# Fitting a minibinder to a bacterial TfuA-like protein

The surface this binder covers is formed by short stretches of helix and the loops beside them, with hydrophobic side chains scattered among arginines and glutamates. It belongs to a bacterial TfuA-like core domain-containing protein, and the binder is an 81-residue helical miniprotein.

Target sequence: MNAAAARVVFLGPSLDANEAATRLEARYLPPIRRGDLPQVIAEGTRSIGIIDGEFGQSLAVSVMEICAGLRQGIRIWGAASMGALRAAECQSVGMVGVGWIFQQYAGGHLRNDDEVALLFSSHDLRAITIPLVNIRWALQLAIEEGVLSKSSAAALIPLARSVRFKARRHEVLLEAASGSAWYSGMRTLVEFMRQNPLRTDRKRLDALLLLDAVHESAPTDPIHASP

Starting binder: MPRFRFRRRFIRSQLREAAREVRDYRDNLSDADFDPPLGRFQLDGMLVFLQHARRYPGLSERNRRLVKRLMRSAREFLRRR

A model of the two together, with the target as the first chain:
């Protein structure tokens, strides 16, 4: 059995599935739901990448399901979205977290799933709104490039959070800042994201890192002699 | 400190979920139409989680007793399957 036949990656709006397939040969499935893990494992899966997942208490993949998979020797990576949060929760029992968003959860800088929440089209699976983690990442880049000061960037985070994830679009962010001392900073942030759409899409960047990590873990030829 | 508060809140939430699932399973054992969510896969995962939670130093005495009770129940259910 080749390693590609035993790989599953759960993916939705974080990364285009056609682009993902060029990075890693795997079976790409929609965002993970409670109950998916035992099914794909029973079908012969040995490596699982969790990027996107359904939210909600009855729909979200459970920690117990992940623990069960890990106990059976299944390798499980998490990044970007639901996978990053679950990896931060399950890293001590062997789940492998990948990327900046995972590091923010694991380090205690993020707590809630609303950080990665976004609205996406069921028609084409494209993201409609901006997750808060992408804004946090864009602000970090803007600071590093001297486009925004640290104090200006820090003031924009509560404002961006005040816009609900289902409504968090560039135009709505600007409206929320309208008439405040922070409007100029918000305009600068929105323009920075518009000019740098790929560099500021942290969920996409972390999804790509997960695919690279799974690819790099593929078995090599057997070694018959000592190293 | 943030990692301790995240881990504590997480462990408490998962213990409550596990307790509810065990209670629902036990309360419906005689119902021929009951399709328990706690198959072998989920019970094995519950034991892994509970073993991890037991080693958490911030666990209250009440929750330590709960972990022990839930582990006993999960092992009992596994023997029946």
């Amino acid at each position: 059995m080749n390693a590609a036949a035993a790989r599953v990656v759960f993916l939705g709006p974080s990364l285009d599935a056609n682009e993902a397939a060029t990075r890693l040969e795997a079976r790409y499935l929609p965002p993970i739901r409670r109950g998916d893990l035992p099914q794909v494992i029973a079908e012969g899966t040995r490596s699982i990448g969790i990027i996107d997942g359904e939210f909600g208490q009855s729909l979200a993949v459970s920690v117990m399901e992940i623990c069960a998979g890990l106990r059976q020797g299944i390798r499980i990576w998490g990044a970007a979205s639901m996978g990053a949060l679950r990896a931060a929760e399950c890293q001590s029992v062997g789940m492998v977290g990948v990327g900046w968003i995972f590091q923010q959860y694991a380090g205690g800088h993020l707590r809630n799933d609303d950080e990665v929440a976004l609205l996406f089209s069921s028609h084409d699976l494209r993201a409609i709104t901006i997750p808060l983690v992408n804004i946090r990442w864009a602000l970090q880049l803007a600071i590093e490039e001297g486009v925004l000061s640290k104090s200006s960037a820090a003031a924009l985070i509560p404002l961006a959070r005040s816009v609900r994830f289902k409504a968090r679009r560039h135009e709505v962010l600007l409206e929320a800042a309208s008439g405040s001392a922070w409007y100029s900073g918000m305009r600068t942030l929105v323009e920075f994201m518009r000019q740098n759409p790929l560099r500021t899409d942290r969920k996409r960047l972390d999804a790509l890192l997960l695919l690279d990590a799974v690819h790099e873990s593929a078995p090599t030829d057997p070694i018959h002699a000592s190293p | 400190m943030p990692r301790f508060r995240f881990r504590r809140r997480f462990i408490r939430s998962q213990l409550r979920e596990a307790a509810r699932e065990v209670r629902d399973y036990r309360d419906n054992l005689s119902d021929a139409d009951f399709d328990p969510p706690l198959g072998r896969f989920q019970l094995d995962g519950m034991l892994v989680f509970l073993q991890h939670a037991r080693r958490y130093p911030g666990l209250s005495e009440r929750n330590r007793r709960l972990v022990k009770r839930l582990m006993r129940s999960a092992r009992e259910f596994l023997r029946r399957r």

Every structure and outcome here comes from computation, with no affinity measured in the lab.

At the start, the binder's first helix places Phe10 and Gln14 against target Val63 and pairs Glu17 with target Arg34. On its second helix, Phe41 lies among target Leu37, Pro38, Ile41, Glu65 and Ala68, Met46 meets target Met64, and Val48 rests on target Cys67 and Arg71. Each mutant is built on the running best and compared with it.

## Around target Pro38 and Arg34

With F4P/R9Q/L38Y, predicted affinity is higher. Binder Leu38 has no stable contact, whereas Tyr38 reaches target Gly35, Pro38 and Glu65 and hydrogen-bonds to the glutamate. Tyrosine suits such a spot, offering a ring for the proline and a hydroxyl for the acid. R9Q removes a positive charge near target Arg111, and position 4 makes no lasting contact before or after. Either the new ring or the relieved repulsion could be responsible. All three changes enter the running best.

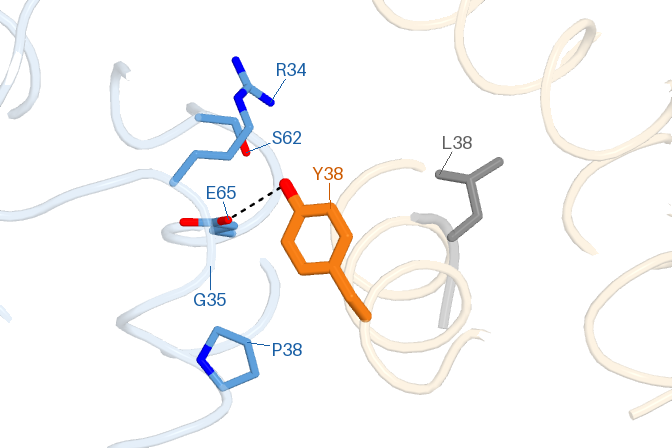
L38Y near target Gly35, Pro38 and Glu65, with the old binder laid onto the new pose, the old side chain gray, the new one orange and target residues blue. Each close-up shows one of several predicted models, with close polar atoms joined by dashes; some don't hold up in repeat predictions, and the text doesn't count them.

R3K/F10V/E17R is predicted to be harmless, though no improvement. Binder position 3 loses target Gly108, and Val10 keeps target Glu89 but lets go of Val63. Arg17 replaces the salt bridge to target Arg34 with a like-charge encounter, while packing against target Ser62 and Met64. New hydrogen bonds from binder Arg7 to the target backbone may offset the losses. The running best stays.

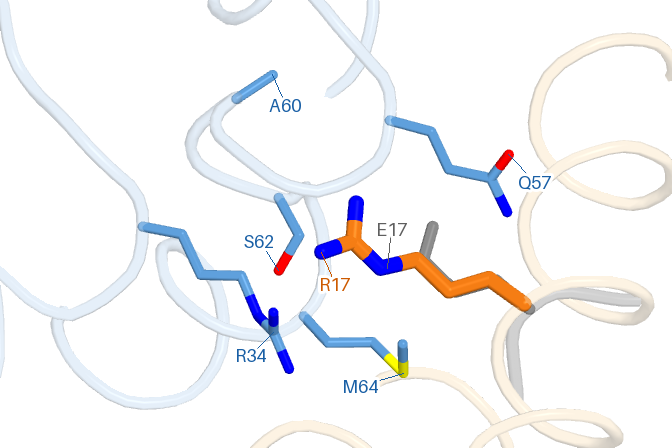
E17R beside target Arg34, Ser62 and Met64.

For A18G/R20W/F41Y, predicted affinity is much lower. Binder positions 18 and 20 only graze the target to begin with. Tyr41 hydrogen-bonds to the backbone of target Glu65 and Gly69, but gives up the contacts Phe41 has with target Leu37 and Ile41. A hydroxyl may be a poor fit for this largely nonpolar site, although Gly18 could also destabilize the binder's first helix.

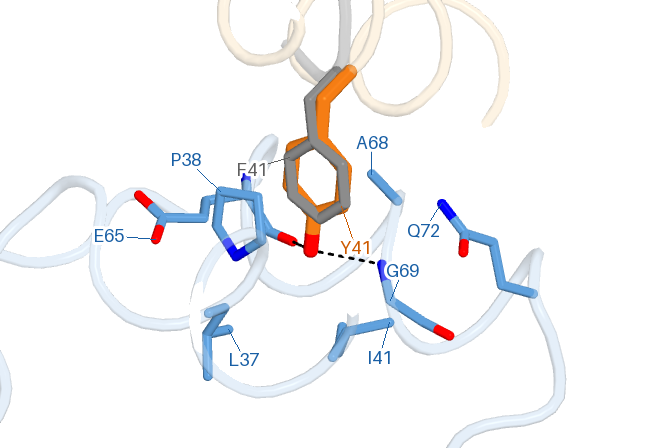
F41Y among target Leu37, Pro38, Ile41, Glu65, Ala68 and Gly69.

## Along target Val63 and Met64

Q14V/E21V/V48K is predicted to be very harmful. No reliable pose emerges, so only the old contacts can guide us. Binder Gln14 leans on target Val63, Glu21 forms a salt bridge with target Arg34, and Val48 sits against target Cys67 and Arg71. A lysine beside that arginine is a plausible problem, but the changes cannot be separated.

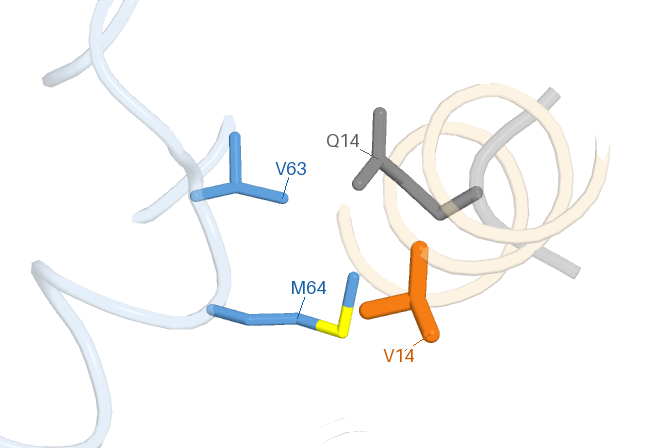
Q14V near target Val63 and Met64.

Predicted affinity falls steeply for E17Q/Y38V/F49N, and the binding mode is uncertain. The changes remove the charge that binder Glu17 offers target Arg34, the ring and hydroxyl of Tyr38, and the Phe49 ring that brushes target Val63 and Cys67. Since an earlier mutant tolerates charge reversal at position 17, the lost aromatics are the likelier causes.

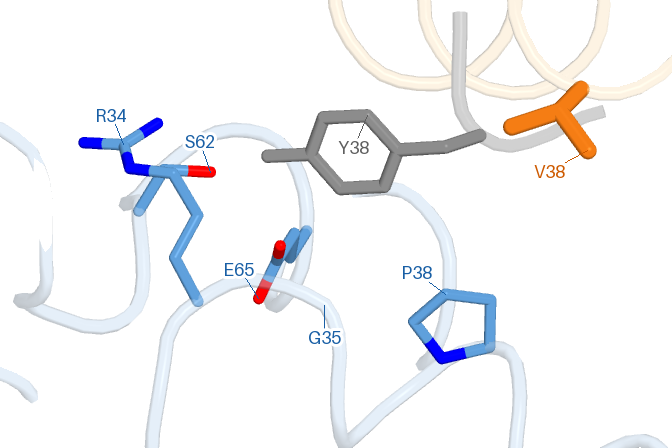
Y38V near target Gly35, Pro38 and Glu65, with the mutant laid onto the earlier design's pose.

M46Y on its own makes predicted affinity far lower. Binder Met46 packs against target Met64, but with tyrosine the complex cannot be modelled with confidence. A rigid, bulky ring may not fit where the flexible methionine does.

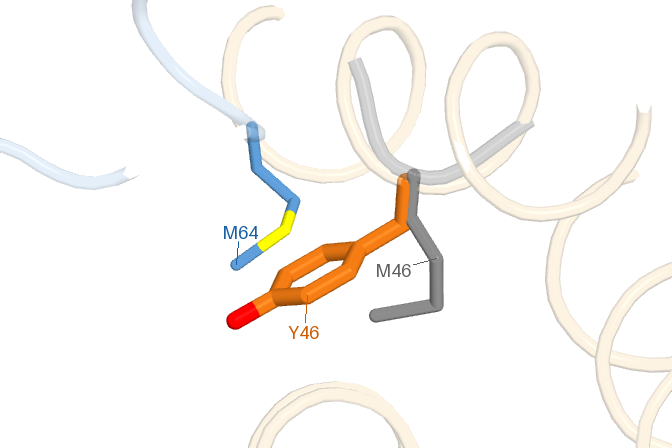
M46Y next to target Met64.

## Target Glu65 and Arg71

Q42L is predicted to be helpful. Binder Gln42 hydrogen-bonds to target Ser62 and the backbone of Glu65, while Leu42 simply packs against Glu65. Elsewhere, binder Arg7 gains a hydrogen bond to target Ser92, Val48 reaches target Val93, and Glu21 loses its salt bridge. A polar group must shed water to bind, so the glutamine's bonds may bring little net benefit, whereas leucine buries nonpolar surface and favors a helix. Leu42 is carried forward.

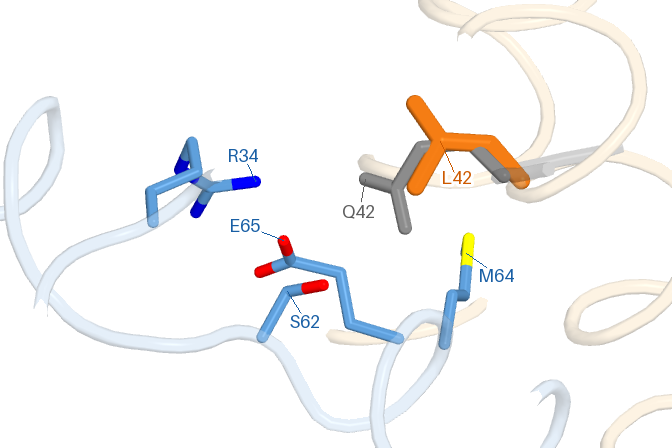
Q42L beside target Ser62, Met64 and Glu65.

Predicted affinity rises with D44Y/M46I/Y56E. Binder Asp44 only skims target Arg71, but Tyr44 packs against it, as aromatic rings often do with arginine. Ile46 keeps the contact with target Met64, which binder Phe49 now joins as Glu17 leaves. Position 56 has no steady contact in either form. The gain may come from Tyr44, better packing around the methionine, or both. This mutant becomes the running best.

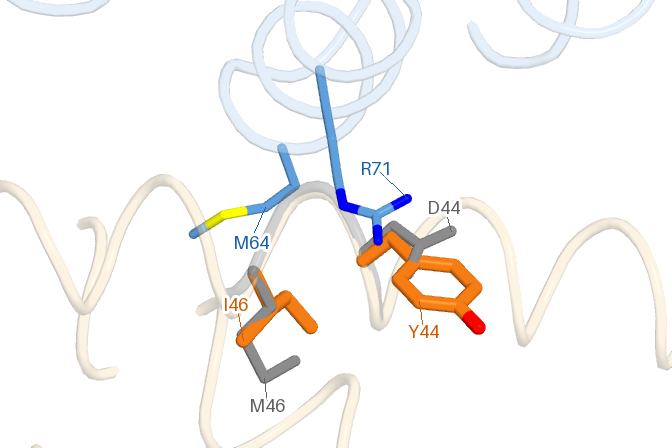
M46I and D44Y with target Met64 and Arg71.

## The surfaces flanking target Val63 and Glu65

F10K/Y38E/V48Q has a much lower predicted affinity. Binder Lys10 abandons target Val63 and Glu89 for a salt bridge with target Asp113, close to the like charge of target Arg86. Glu38 hardly reaches target Pro38 and loses Glu65, which it would tend to repel. Gln48 keeps target Cys67 but trades Arg71 for Val93. The new charge pairs, including one from binder Arg7 to target Asp113, apparently cannot replace the lost packing.

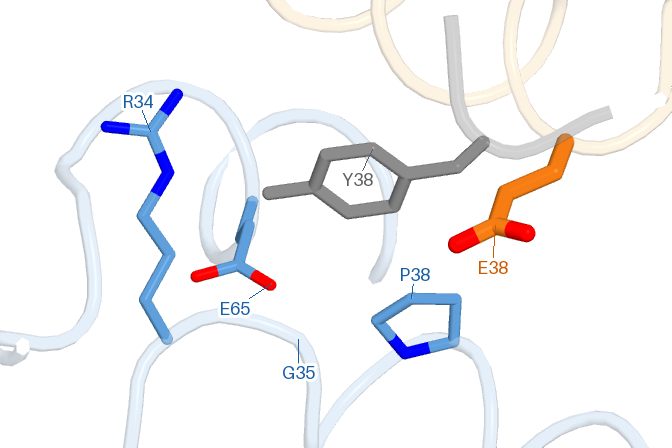
Y38E near target Gly35, Pro38 and Glu65.

F10K/Y38R/Y44D is predicted to be harmful. Here binder Lys10 forms salt bridges with target Glu89 and Asp113, still without Val63. Arg38 hydrogen-bonds to the backbone of target Gly35 in place of the tyrosine's contacts with Pro38 and Glu65, and Asp44 again only skims target Arg71. Each new charge looks complementary to a nearby target residue, yet together they seem worth less than the three rings they replace.

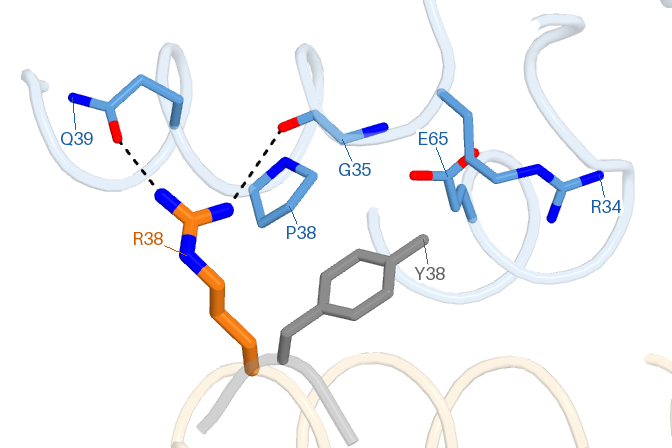
Y38R near target Gly35, Pro38 and Glu65.

With R3K/F41Y/L42Y, predicted affinity drops sharply. Binder position 3 stays out of steady contact. Tyr41 keeps the phenylalanine's packing partners this time and again bonds to the backbone of target Glu65 and Gly69. Tyr42 packs against and hydrogen-bonds to target Glu65, while binder Tyr38 loses its hold on that residue. The tyrosines may compete for the glutamate, and burying the Tyr41 hydroxyl may cost more than its bonds return. Both mutants carrying F41Y fare badly, though neither isolates it.

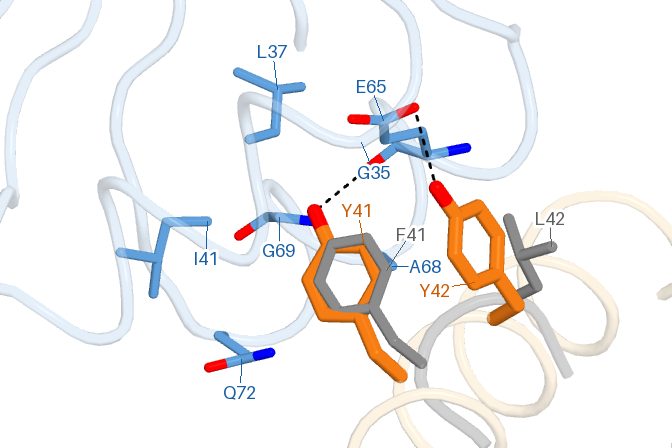
F41Y and L42Y among target Ile41, Glu65, Ala68 and Gly69.

## The binder's N-terminal end and third helix

F6M/R7S/Q9A leaves predicted affinity about the same. Binder Phe6 packs against target Arg111, whereas Met6 only brushes target Ser92 and Val93. Position 7 has no stable contact in either form, and Ala9 gives up a faint touch on target Arg111. This end of the helix appears to contribute little, and the changes are not kept.

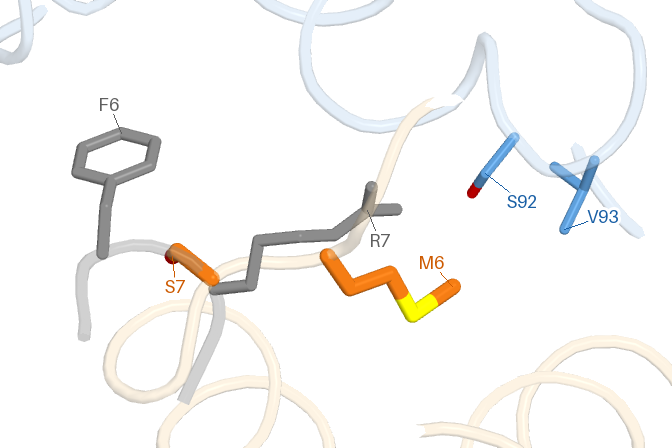
F6M and R7S near target Ser92 and Val93, with the old binder laid onto the new pose.

V67I is predicted to be harmless. Neither side chain at this position in the binder's third helix holds a contact with the target, so an extra methyl group presumably matters little. The running best keeps its valine.

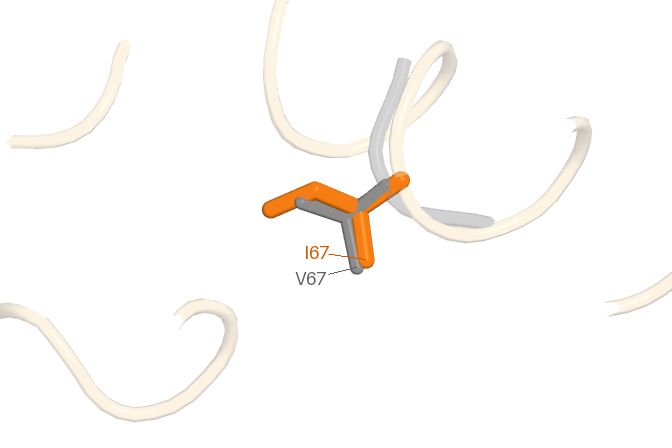
V67I, with no target residue close enough to be drawn.

## The patch between target Ile41 and Ala68

Predicted affinity is far lower for F41I/L42I/F49E, which yields no trustworthy pose. The changes take binder Phe41 from its patch, put a beta-branched residue where Leu42 meets target Glu65, and swap Phe49 for a charge beside target Met64. Any of these could disrupt the packing of the second helix.

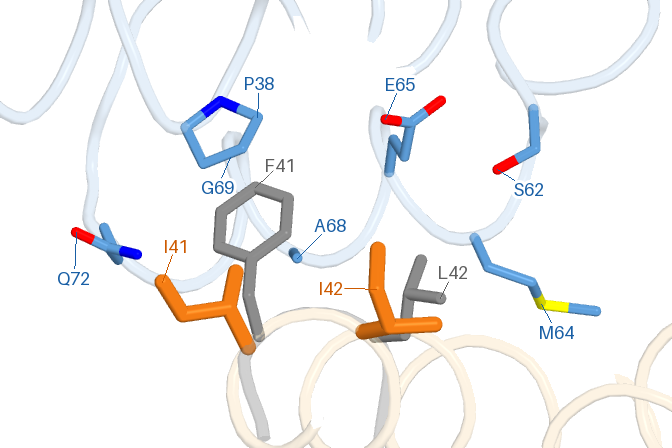
F41I and L42I near target Pro38, Met64, Glu65 and Ala68, with the mutant laid onto the earlier design's pose.

F41P alone is predicted to be severely harmful. Binder Phe41 packs against target Pro38, Ile41, Glu65 and Ala68, but Pro41 makes only glancing contact with target Ala68 and Gln72. A new contact between binder Leu42 and target Met64 does not compensate. Proline probably leaves the patch uncovered and may also distort the helix.

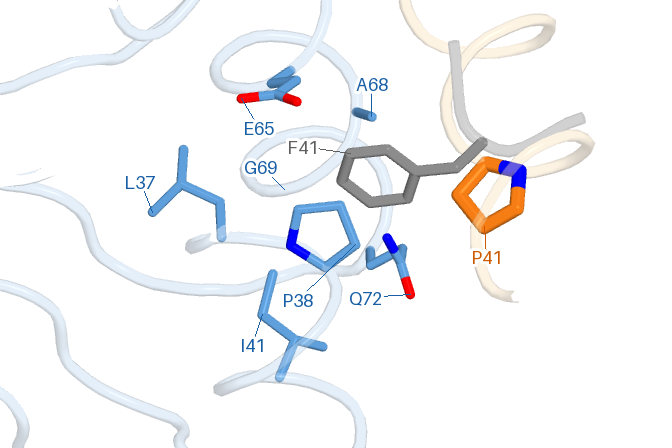
F41P facing target Pro38, Ile41, Glu65, Ala68 and Gln72.

## What the target wants

The best design overall carries F4P/R9Q/L38Y/Q42L/D44Y/M46I/Y56E. Its predicted affinity is far higher than that of the starting binder, and its interface is modelled with confidence.

Final binder: MPRPRFRRQFIRSQLREAAREVRDYRDNLSDADFDPPYGRFLLYGILVFLQHARREPGLSERNRRLVKRLMRSAREFLRRR

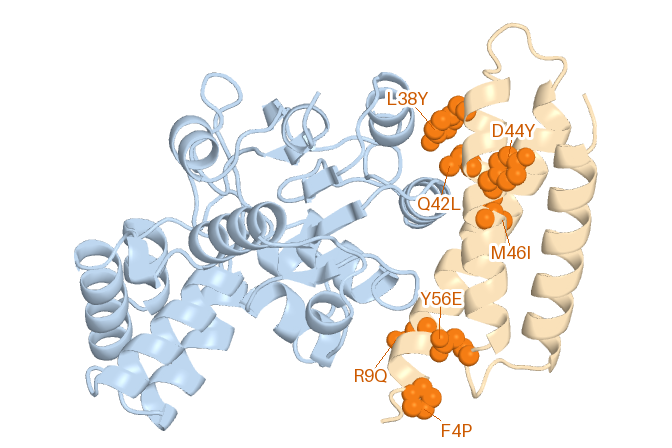
The whole final complex, with the target pale blue, the binder pale orange and side chains that differ from the start shown as orange spheres.

The predictions favor an interface carried by aromatic and aliphatic side chains on the binder's second helix. They favor phenylalanine at binder position 41 for the patch around target Pro38, Ile41 and Ala68, tyrosine at 38 to cover target Pro38 and bond to Glu65, and leucine at 42 against that same glutamate. They also favor Tyr44 on target Arg71, a compact nonpolar Val48 on target Cys67 and Arg71, and isoleucine or methionine at 46, with Phe49 alongside, on target Met64. Of these, single changes support only positions 41, 42 and 46, and the rest are inferred from combinations.

On the binder's first helix, Phe10 and Gln14 cover target Val63 and Glu21 pairs with target Arg34, but positions 3, 6, 7, 9 and 17 look tolerant, as does valine at 10. The predictions argue against proline at 41 and tyrosine at 46, and less directly against a hydroxyl at 41 or charged and polar replacements at 38, 48 and 49. On this surface, an added hydrogen bond or salt bridge is not expected to make up for lost packing.